Target, a DUF1273 domain-containing protein from Clostridia: MITCTFAGHREVFGSCTQKIENALETLIENEDTLYCYVGGMGEFDGFSAAAVRNLKRKYPNKEIRLTLVLPYMQQKLNEYKEYYETSFDDILIPAELAEIHYKRAIPARNRWLVDNSDYLIAMVWRDFGGAYTTLRYAQKQGKKIILLER

Starting design, a 69-residue minibinder: SNSPNGVSAPISVEVKDGKDISRYKFELTIRKKTLLIKPELVKINAPEDDQDVLNRAFKEAVRQLKALQ

Here is the predicted structure of the unmutated complex.
């Protein structure tokens, strides 16, 4: 079983879904189970989720799961219930995040994603911002990193 | 209800914000250190969508759920 999360800058010059798919395919060459965690807050998370869904369709005999990890409860889950029910296998909030102020919850959620994953698939080409911070945390934690180019 | 790997409960919470009272129902499951979320929450008598009020309600709901463990 392999676990994977994602970090990337905003879209630069088009979709990166195929690059993410190619990286995920290398992870499942000899594995039948892949659990992916996405934050759901940015365009790269959207491309990452799409890539995971494409793999689920391509490999129906593998256990490929997509989990949305939220930093706090959001009314939009109720407002867009059908979208969330059909788009993710699971939706979770790490219980420790309920104890902190929600303004600090997004960086803490990003650290949780890294801590609970074997691999980080990253598209990071600037040395600042949230995606860069997540990448550096993953490096510090000794996680396996697949760095994608623009 | 209790399961081998988690605690599930419907939890109703009331939050006072000055004169306003907001009521929420949550259906929550806690397993180990994670909250499994269904995209259902029932907003009862809440004057407006307010993320700060929702966060306070959710924090209290989680506290109550943990007390059932």

The site comprised a target strand, Asp90 to Pro94, the helix following it, and the stretch from Tyr72 to Asn78. The binder met it mainly with its fourth strand and its helix, gathering Phe26, Leu41, Leu54 and Phe58 around the target's Met73. Throughout, residues numbered up to 69 are the binder's and all higher ones are the target's.

All structures and binding changes here were computed, not observed. Each variant was built on and compared with the reference, the best design up to that point, and its mutations were kept only if it became the new reference.

## Variant 1: p.Leu35Val

Leu35, on the binder's fourth strand, grazed the target's Ile93 and Ala95. With p.Leu35Val, predicted binding stayed about the same. Val35 packed against Ala95 and formed a backbone hydrogen bond with Ile93. Valine suits a strand, but these contacts brought no clear gain, and the starting design remained the reference.

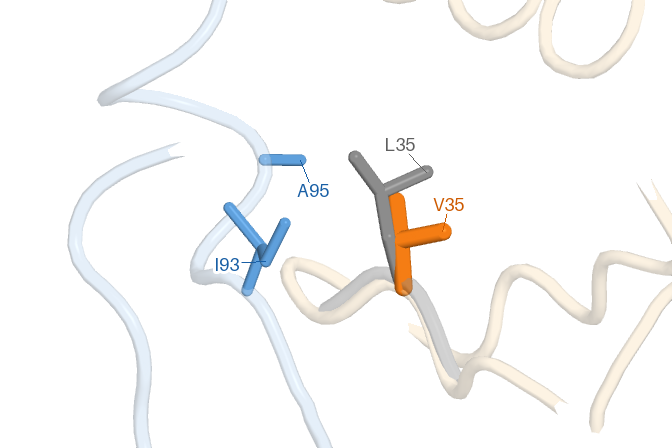
p.Leu35Val beside target Ile93 and Ala95, with the old side chain gray, the new one orange and target residues blue. Only one of the repeated predictions is pictured each time, with dashes for its possible hydrogen bonds; the text follows the consensus of the predictions, so the two can differ.

## Variant 2: p.Ile37Lys

Further along that strand, Ile37 lay loosely against the target's Ile91, Leu92 and Ile93. The p.Ile37Lys variant was predicted to associate far less readily than the reference. The binder shifted, and Lys37 settled on Met73. Probably this nonpolar stretch could not accommodate a long, charged side chain in the original arrangement.

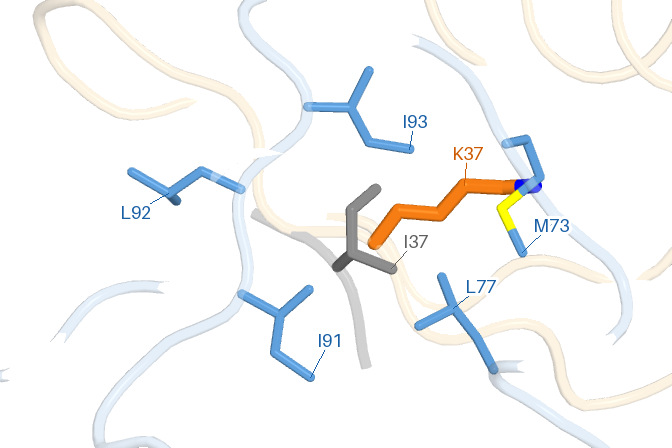
p.Ile37Lys with target Met73, Leu77, Ile91, Leu92 and Ile93.

## Variant 3: p.Lys33Tyr, p.Leu35Met, p.Leu41Gln

Loop residue Lys33 had no stable partner, Leu35 grazed Ile93 and Ala95, and Leu41 packed against the target's Met73 and Asn78. When the three mutations were modelled together, the complex was greatly destabilized.

Tyr33 brushed Ala95 and Glu96, and Met35 made a backbone hydrogen bond with Ile93, but Gln41 kept only slight contact with Asn78. Elsewhere, Gln51 left Tyr72, while Leu36 reached Asp90 and Lys59 paired with Glu99. Removing a hydrophobic neighbour of Met73 was a plausible cost, though it was not tested alone.

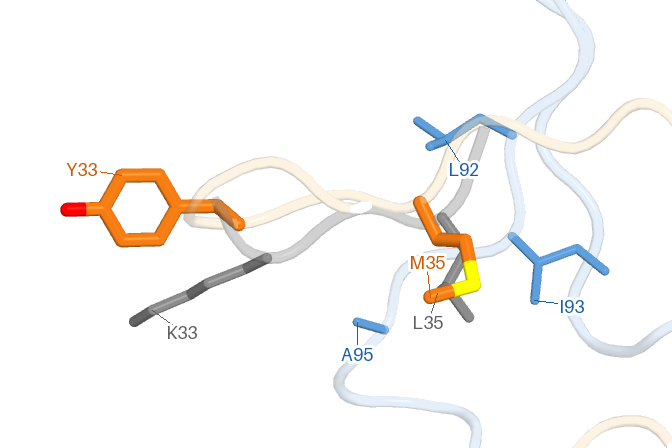
p.Leu35Met and p.Lys33Tyr with target Leu92, Ile93 and Ala95.

## Variant 4: p.Pro39Ala

Pro39, in the fourth strand, rested on the target's Leu77. The p.Pro39Ala mutation undermined the predicted interaction. Ala39 found no lasting contact, and although Lys43 now reached Gln75 and Asp52 hydrogen-bonded to Tyr102, these did not compensate. The proline ring probably supplied both nonpolar surface and a useful backbone constraint.

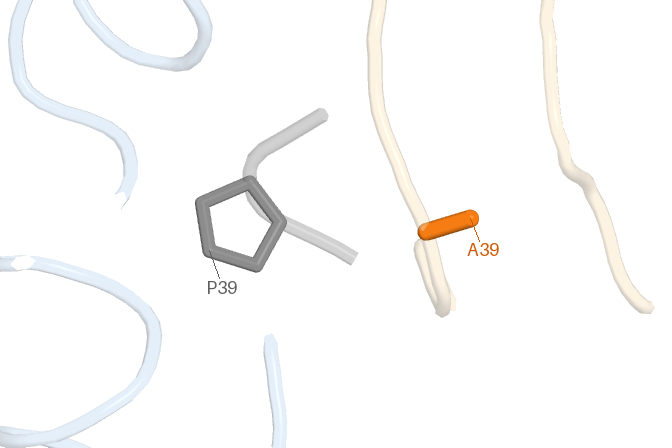
p.Pro39Ala with the old binder laid onto the new pose and no target residue near enough to draw.

## Variant 5: p.Asp49Phe, p.Lys59Glu, p.Val62Ser

Asp49 sat in a loop near the target's like-charged Glu79. On the binder's helix, Lys59 grazed Ala98 and Glu99, and Val62 packed on Ala98. Together the mutations sharply weakened predicted affinity.

Phe49 packed on Gln75, Glu59 brushed Ala98 and Ile100, and Ser62 retained little contact with Ala98. Any relief near Glu79 may have been outweighed by placing an acid near Glu99 and losing valine's packing, but the contributions could not be separated.

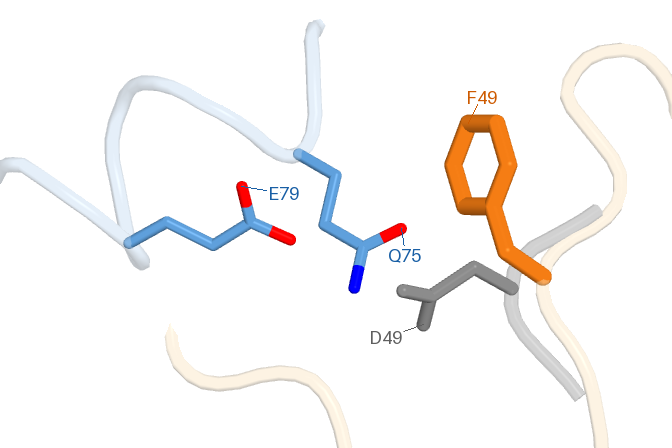
p.Asp49Phe with target Gln75 and Glu79.

## Variant 6: p.Glu40Gln

Glu40, in the fourth strand, formed a salt bridge with the target's Lys81 but also lay near Glu85. With p.Glu40Gln, predicted binding improved, and this variant became the reference. Gln40 only brushed Met73, while Val42 gained a backbone hydrogen bond to Asn78. With attraction and repulsion side by side, the charge may have been worth little, leaving a neutral residue to serve at least as well.

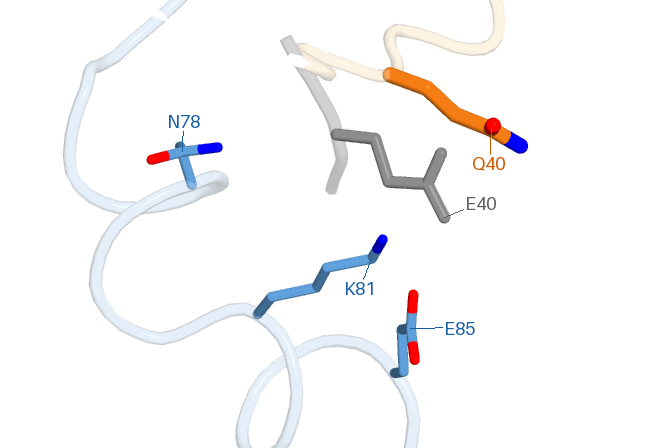
p.Glu40Gln with target Asn78, Lys81 and Glu85.

## Variant 7: p.Leu35Lys

In the new reference, the backbone of Leu35 was hydrogen-bonded to that of the target's Ala95. The p.Leu35Lys variant was predicted to associate far less readily. Lys35 kept that bond, but further away Val42 lost its bond to Asn78, Ile44 came off Gln75, and Glu48 approached the like-charged Glu79. The cost seemed to lie in how the binder sat overall, since the local contact did not explain it.

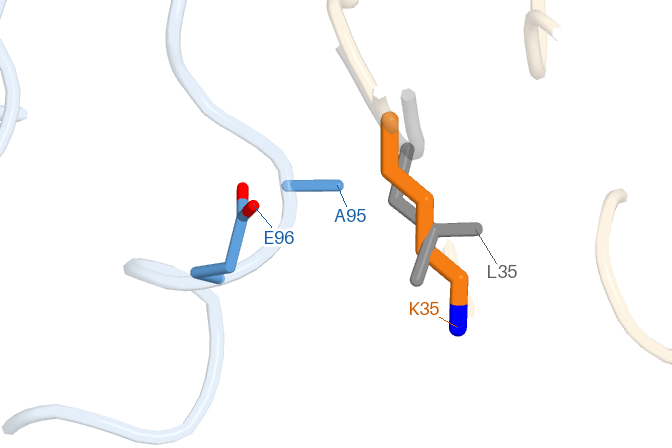
p.Leu35Lys with target Ala95 and Glu96.

## Variant 8: p.Lys43Glu

Lys43, late in the fourth strand, made only glancing contact with the target's Asn78. When p.Lys43Glu was modelled, the complex was stabilized, and the mutation joined Gln40 in the reference. Glu43 touched Asn78 just as lightly, and the Val42 hydrogen bond disappeared. The contacts offered no explanation for the gain.

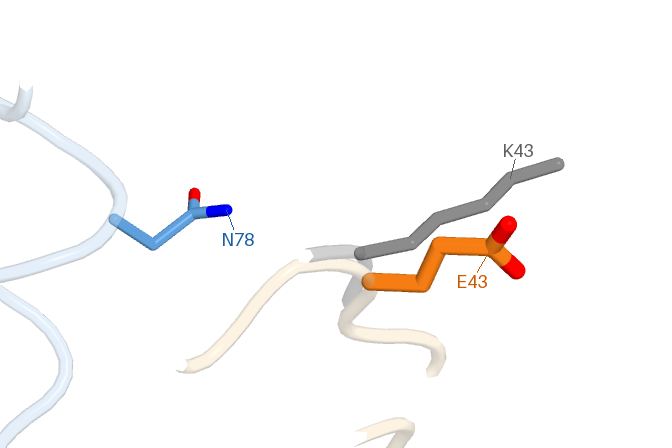
p.Lys43Glu with target Asn78.

## Variant 9: p.Leu36Lys, p.Leu54Ala, p.Lys66Phe

Leu36 lay lightly along the target strand from Ile91 to Ile93. On the binder's helix, Leu54 packed against Met73, Gln74 and Gln75, and Lys66 grazed Ala95 and Glu99. These mutations severely undermined the predicted interaction.

No reliable binding arrangement emerged, so new contacts could not be read. Charging a residue beside the nonpolar strand and trimming one that covered Met73 were both credible causes, and a contribution from Phe66 could not be excluded.

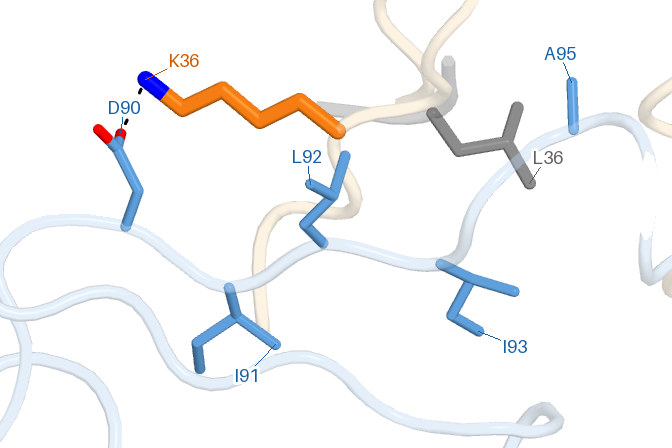
p.Leu36Lys with target Asp90, Ile91, Leu92, Ile93 and Ala95.

## Variant 10: p.Asp52Leu

Asp52, on the binder's helix, skimmed the target's His101 and Tyr102. The p.Asp52Leu mutation left predicted affinity essentially as it was and was not kept. Leu52 did pack on Tyr102, but perhaps this edge of the site was too exposed for added hydrophobic contact to count for much.

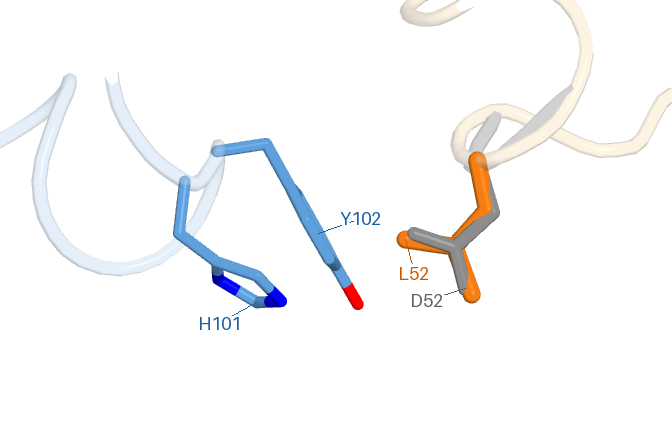
p.Asp52Leu with target His101 and Tyr102.

## Variant 11: p.Gly6Ser, p.Leu35Lys, p.Ile37Val

Gly6, in the second strand, made no lasting target contact. Leu35 skimmed the target from Leu92 to Ala95, and Ile37 grazed Ile91 and Leu92. Predicted binding improved, and all three mutations entered the reference.

Ser6 remained away from the target. Lys35 made a backbone hydrogen bond with Ala95, and Val37 made one with Ile93 while packing on Ala95. Arg31 gained a salt bridge to Asp90 and contact with Leu92, and Pro39 packed on Leu77. This suggested closer pairing of the binder and target strands. No single mutation could take the credit, and since Lys35 alone had been very costly in an earlier reference, its effect evidently depended on context.

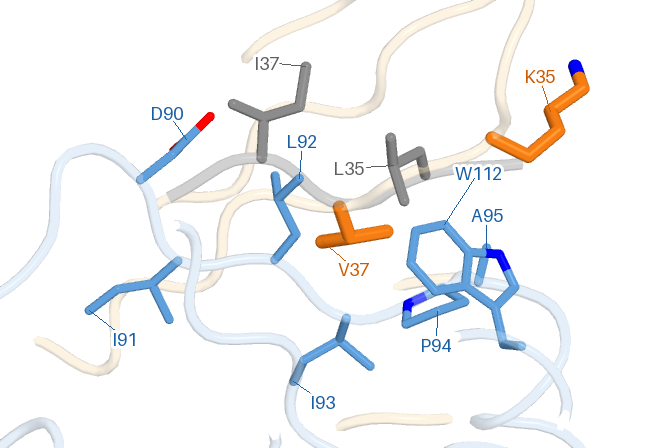
p.Ile37Val and p.Leu35Lys with target Asp90 through Ala95 and Trp112.

## Variant 12: p.Leu36Phe, p.Val42Ser, p.Ile44Asn

Leu36 now packed against the target's Leu92, Pro94 and Trp112. Further along the strand, Val42 grazed Asn78, and Ile44 packed on Gln75 and Asn78. The triple variant was predicted to associate far less readily than the reference.

Phe36 kept leucine's partners and Ser42 still grazed Asn78, but Asn44 only brushed Gln75. Arg31 came off Leu92, Pro39 left Leu77, and Leu41 lost its backbone hydrogen bond to Asn78. Replacing two strand-favouring hydrophobic residues with polar ones may have loosened this end, though the bulkier Phe36 could also have contributed.

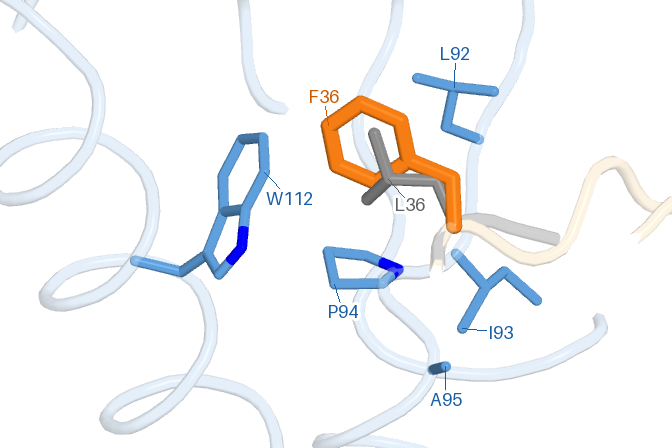
p.Leu36Phe with target Leu92, Ile93, Pro94, Ala95 and Trp112.

## Variant 13: p.Gln40Glu

Gln40 lay lightly against the target's Met73, and p.Gln40Glu restored the starting residue. In the model, the complex was largely unaffected, so glutamine stayed. Glu40 recovered both the salt bridge with Lys81 and the unfavourable proximity to Glu85. These may have roughly cancelled, and glutamine's earlier advantage did not carry over to this background.

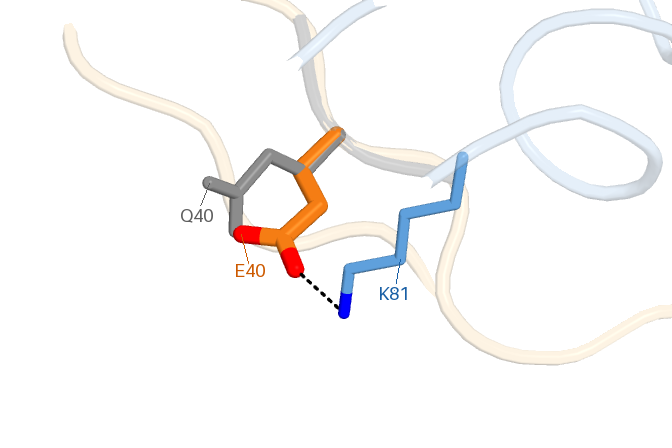
p.Gln40Glu with target Lys81.

## Variant 14: p.Phe58Ile

From the binder's helix, Phe58 packed against the target's Met73, Ile93 and Ala98. With p.Phe58Ile, the predicted interaction was severely undermined, and the binder could no longer be placed with confidence. Hydrophobicity alone was evidently insufficient. The broad ring probably bridged these separate parts of the target in a way that the shorter, branched isoleucine could not.

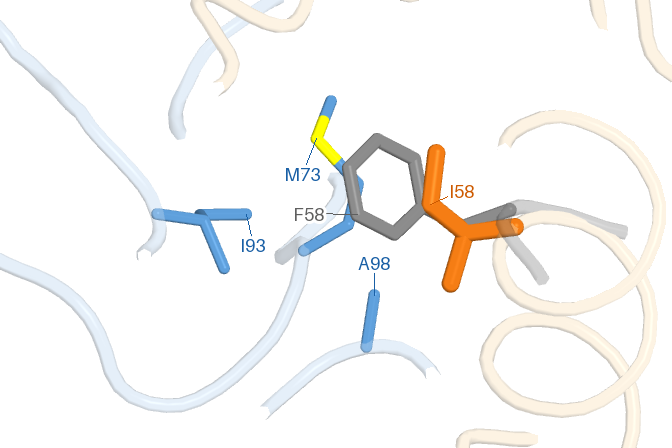
p.Phe58Ile with target Met73, Ile93 and Ala98.

## Variant 15: p.Arg31Lys, p.Pro39Ile, p.Lys59Phe

Arg31, in the third strand, paired with the target's Asp90 and lay on Leu92. Pro39 nestled among Met73, Leu77 and Ile91 to Ile93, and Lys59 formed a salt bridge with Glu99. The combination greatly weakened predicted affinity.

Lys31 held no stable contact, and Phe59 traded the salt bridge for packing on Ala98 and Glu99. Ile39 kept Met73, Ile91 and Ile93 and added a backbone hydrogen bond with Ile91, but lost Leu77 and Leu92. Leu36 also left Leu92, and Leu41 lost Met73 and its bond to Asn78. The result fitted a preference for proline at 39 without isolating it.

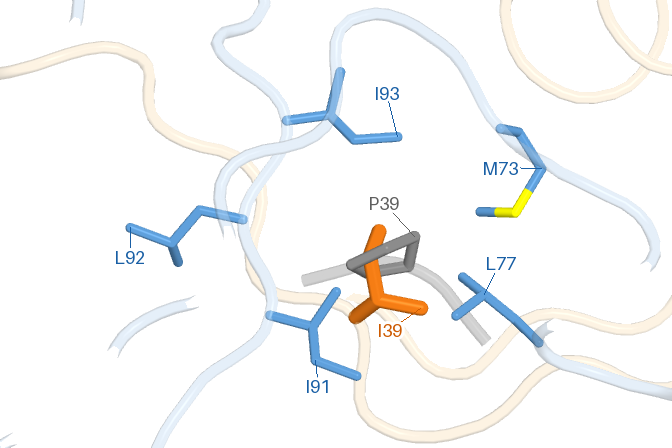
p.Pro39Ile with target Met73, Leu77, Ile91, Leu92 and Ile93.

## Variant 16: p.Leu36His

Leu36 occupied the patch formed by the target's Leu92, Pro94 and Trp112. With p.Leu36His, predicted binding deteriorated. His36 kept Pro94 and Trp112 and hydrogen-bonded to the Ala95 backbone, but lost Leu92. Lys35 and Val37 lost their contacts with Ala95, and Arg31 came off Leu92. The polar ring probably fitted this nonpolar patch poorly and disturbed the neighbouring strand pairing.

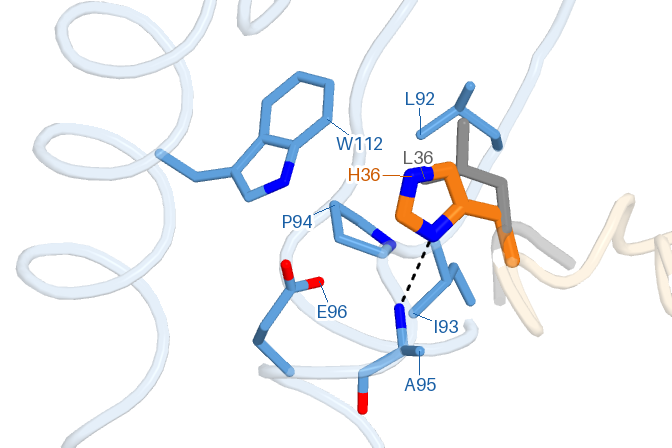
p.Leu36His with target Leu92 through Glu96 and Trp112.

## Variant 17: p.Arg31His

Arg31 held its salt bridge to the target's Asp90 and its packing on Leu92. The p.Arg31His variant was predicted to associate about as readily as the reference, which stayed in place. His31 had no lasting target contact, so arginine's interactions appeared dispensable, as exposed salt bridges often are. This also made position 31 a less likely cause of the decline in variant 15.

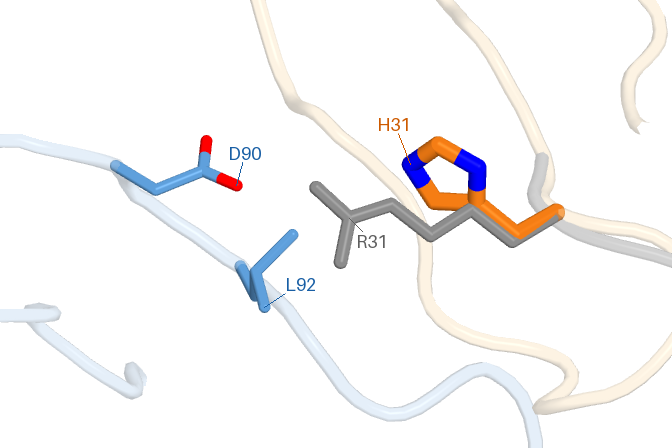
p.Arg31His with target Asp90 and Leu92.

## Variant 18: p.Leu36Ile

The p.Leu36Ile mutation replaced the leucine on the target's Leu92, Pro94 and Trp112 with its isomer. In the model, the complex was destabilized. Ile36 merely skimmed Leu92, Ile93 and Ala95, no longer packing on Pro94 or Trp112, and Arg31 left Leu92. With size and hydrophobicity conserved, shape was the likely difficulty.

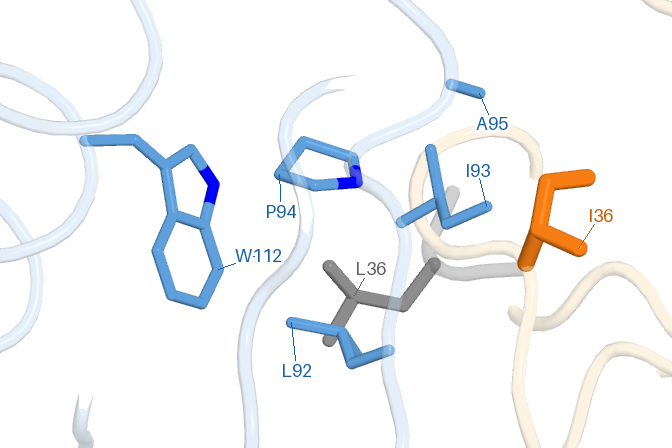
p.Leu36Ile with target Leu92, Ile93, Pro94, Ala95 and Trp112.

## Variant 19: p.Leu36Val

The p.Leu36Val mutation shortened the side chain facing the same Leu92, Pro94 and Trp112 patch. The predicted interaction was essentially undisturbed, and leucine was retained. Val36 gave up Pro94 but still packed on Leu92 and Trp112, while Arg31 again left Leu92.

Valine branches next to the backbone just as isoleucine does, so that branching alone could not explain variant 18. Among single mutations here, predicted binding held when the side chain packed on both Leu92 and Trp112.

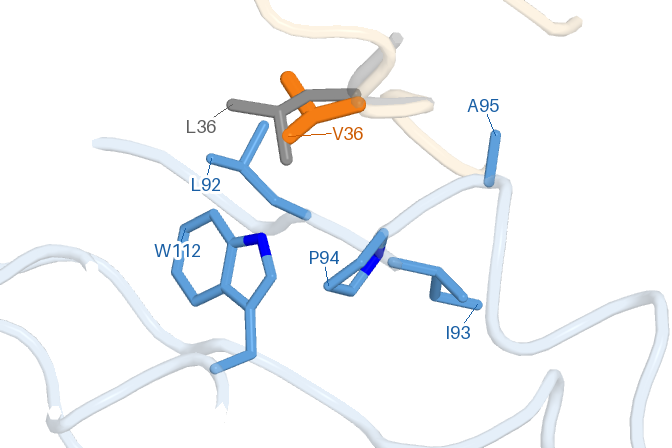
p.Leu36Val with target Leu92, Ile93, Pro94, Ala95 and Trp112.

## The resulting design

The best design overall was variant 11, carrying p.Gly6Ser, p.Leu35Lys, p.Ile37Val, p.Glu40Gln and p.Lys43Glu. It was predicted to bind far better than the starting design, with a confidently modelled interface.

Final sequence: SNSPNSVSAPISVEVKDGKDISRYKFELTIRKKTKLVKPQLVEINAPEDDQDVLNRAFKEAVRQLKALQ

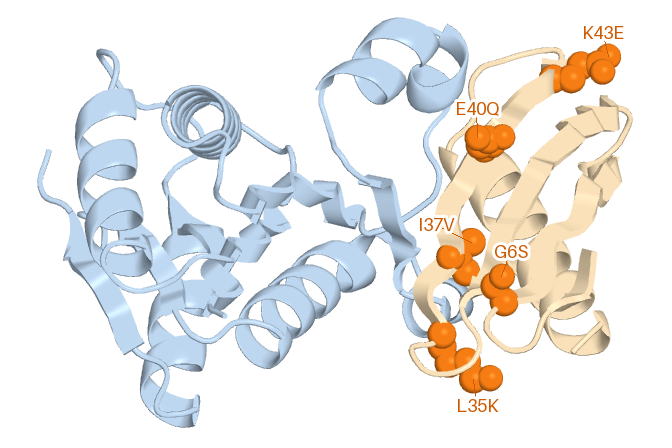
The whole final complex, with the target pale blue, the binder pale orange and side chains differing from the start as orange spheres.

## What this target wants from a binder

The predictions favoured a binder strand paired with the target's, through backbone hydrogen bonds from positions 35 and 37 to Ala95 and Ile93. Position 36 did best with leucine or valine against Leu92 and Trp112, and less well with histidine or isoleucine. Position 37 suited a branched hydrophobic residue rather than lysine, while lysine at 35 was favoured only in combination with other changes.

They also favoured nonpolar cover around the target's Met73. The clearest evidence was for the aromatic Phe58, which also reached Ile93 and Ala98, and for Pro39, which reached Leu77. Leu41, Ile44, Leu54 and Val62 looked worth preserving too, although each was made smaller or more polar only alongside other mutations.

Peripheral contacts counted for less in the models: the salt bridges from positions 31 and 40 were dispensable, and leucine packing on Tyr102 added nothing clear. Glutamate was favoured over lysine at 43 for reasons the contacts did not reveal. Above all, the predictions argued against shrinking or charging the central hydrophobic residues, and against assuming that a chemically similar side chain would fit.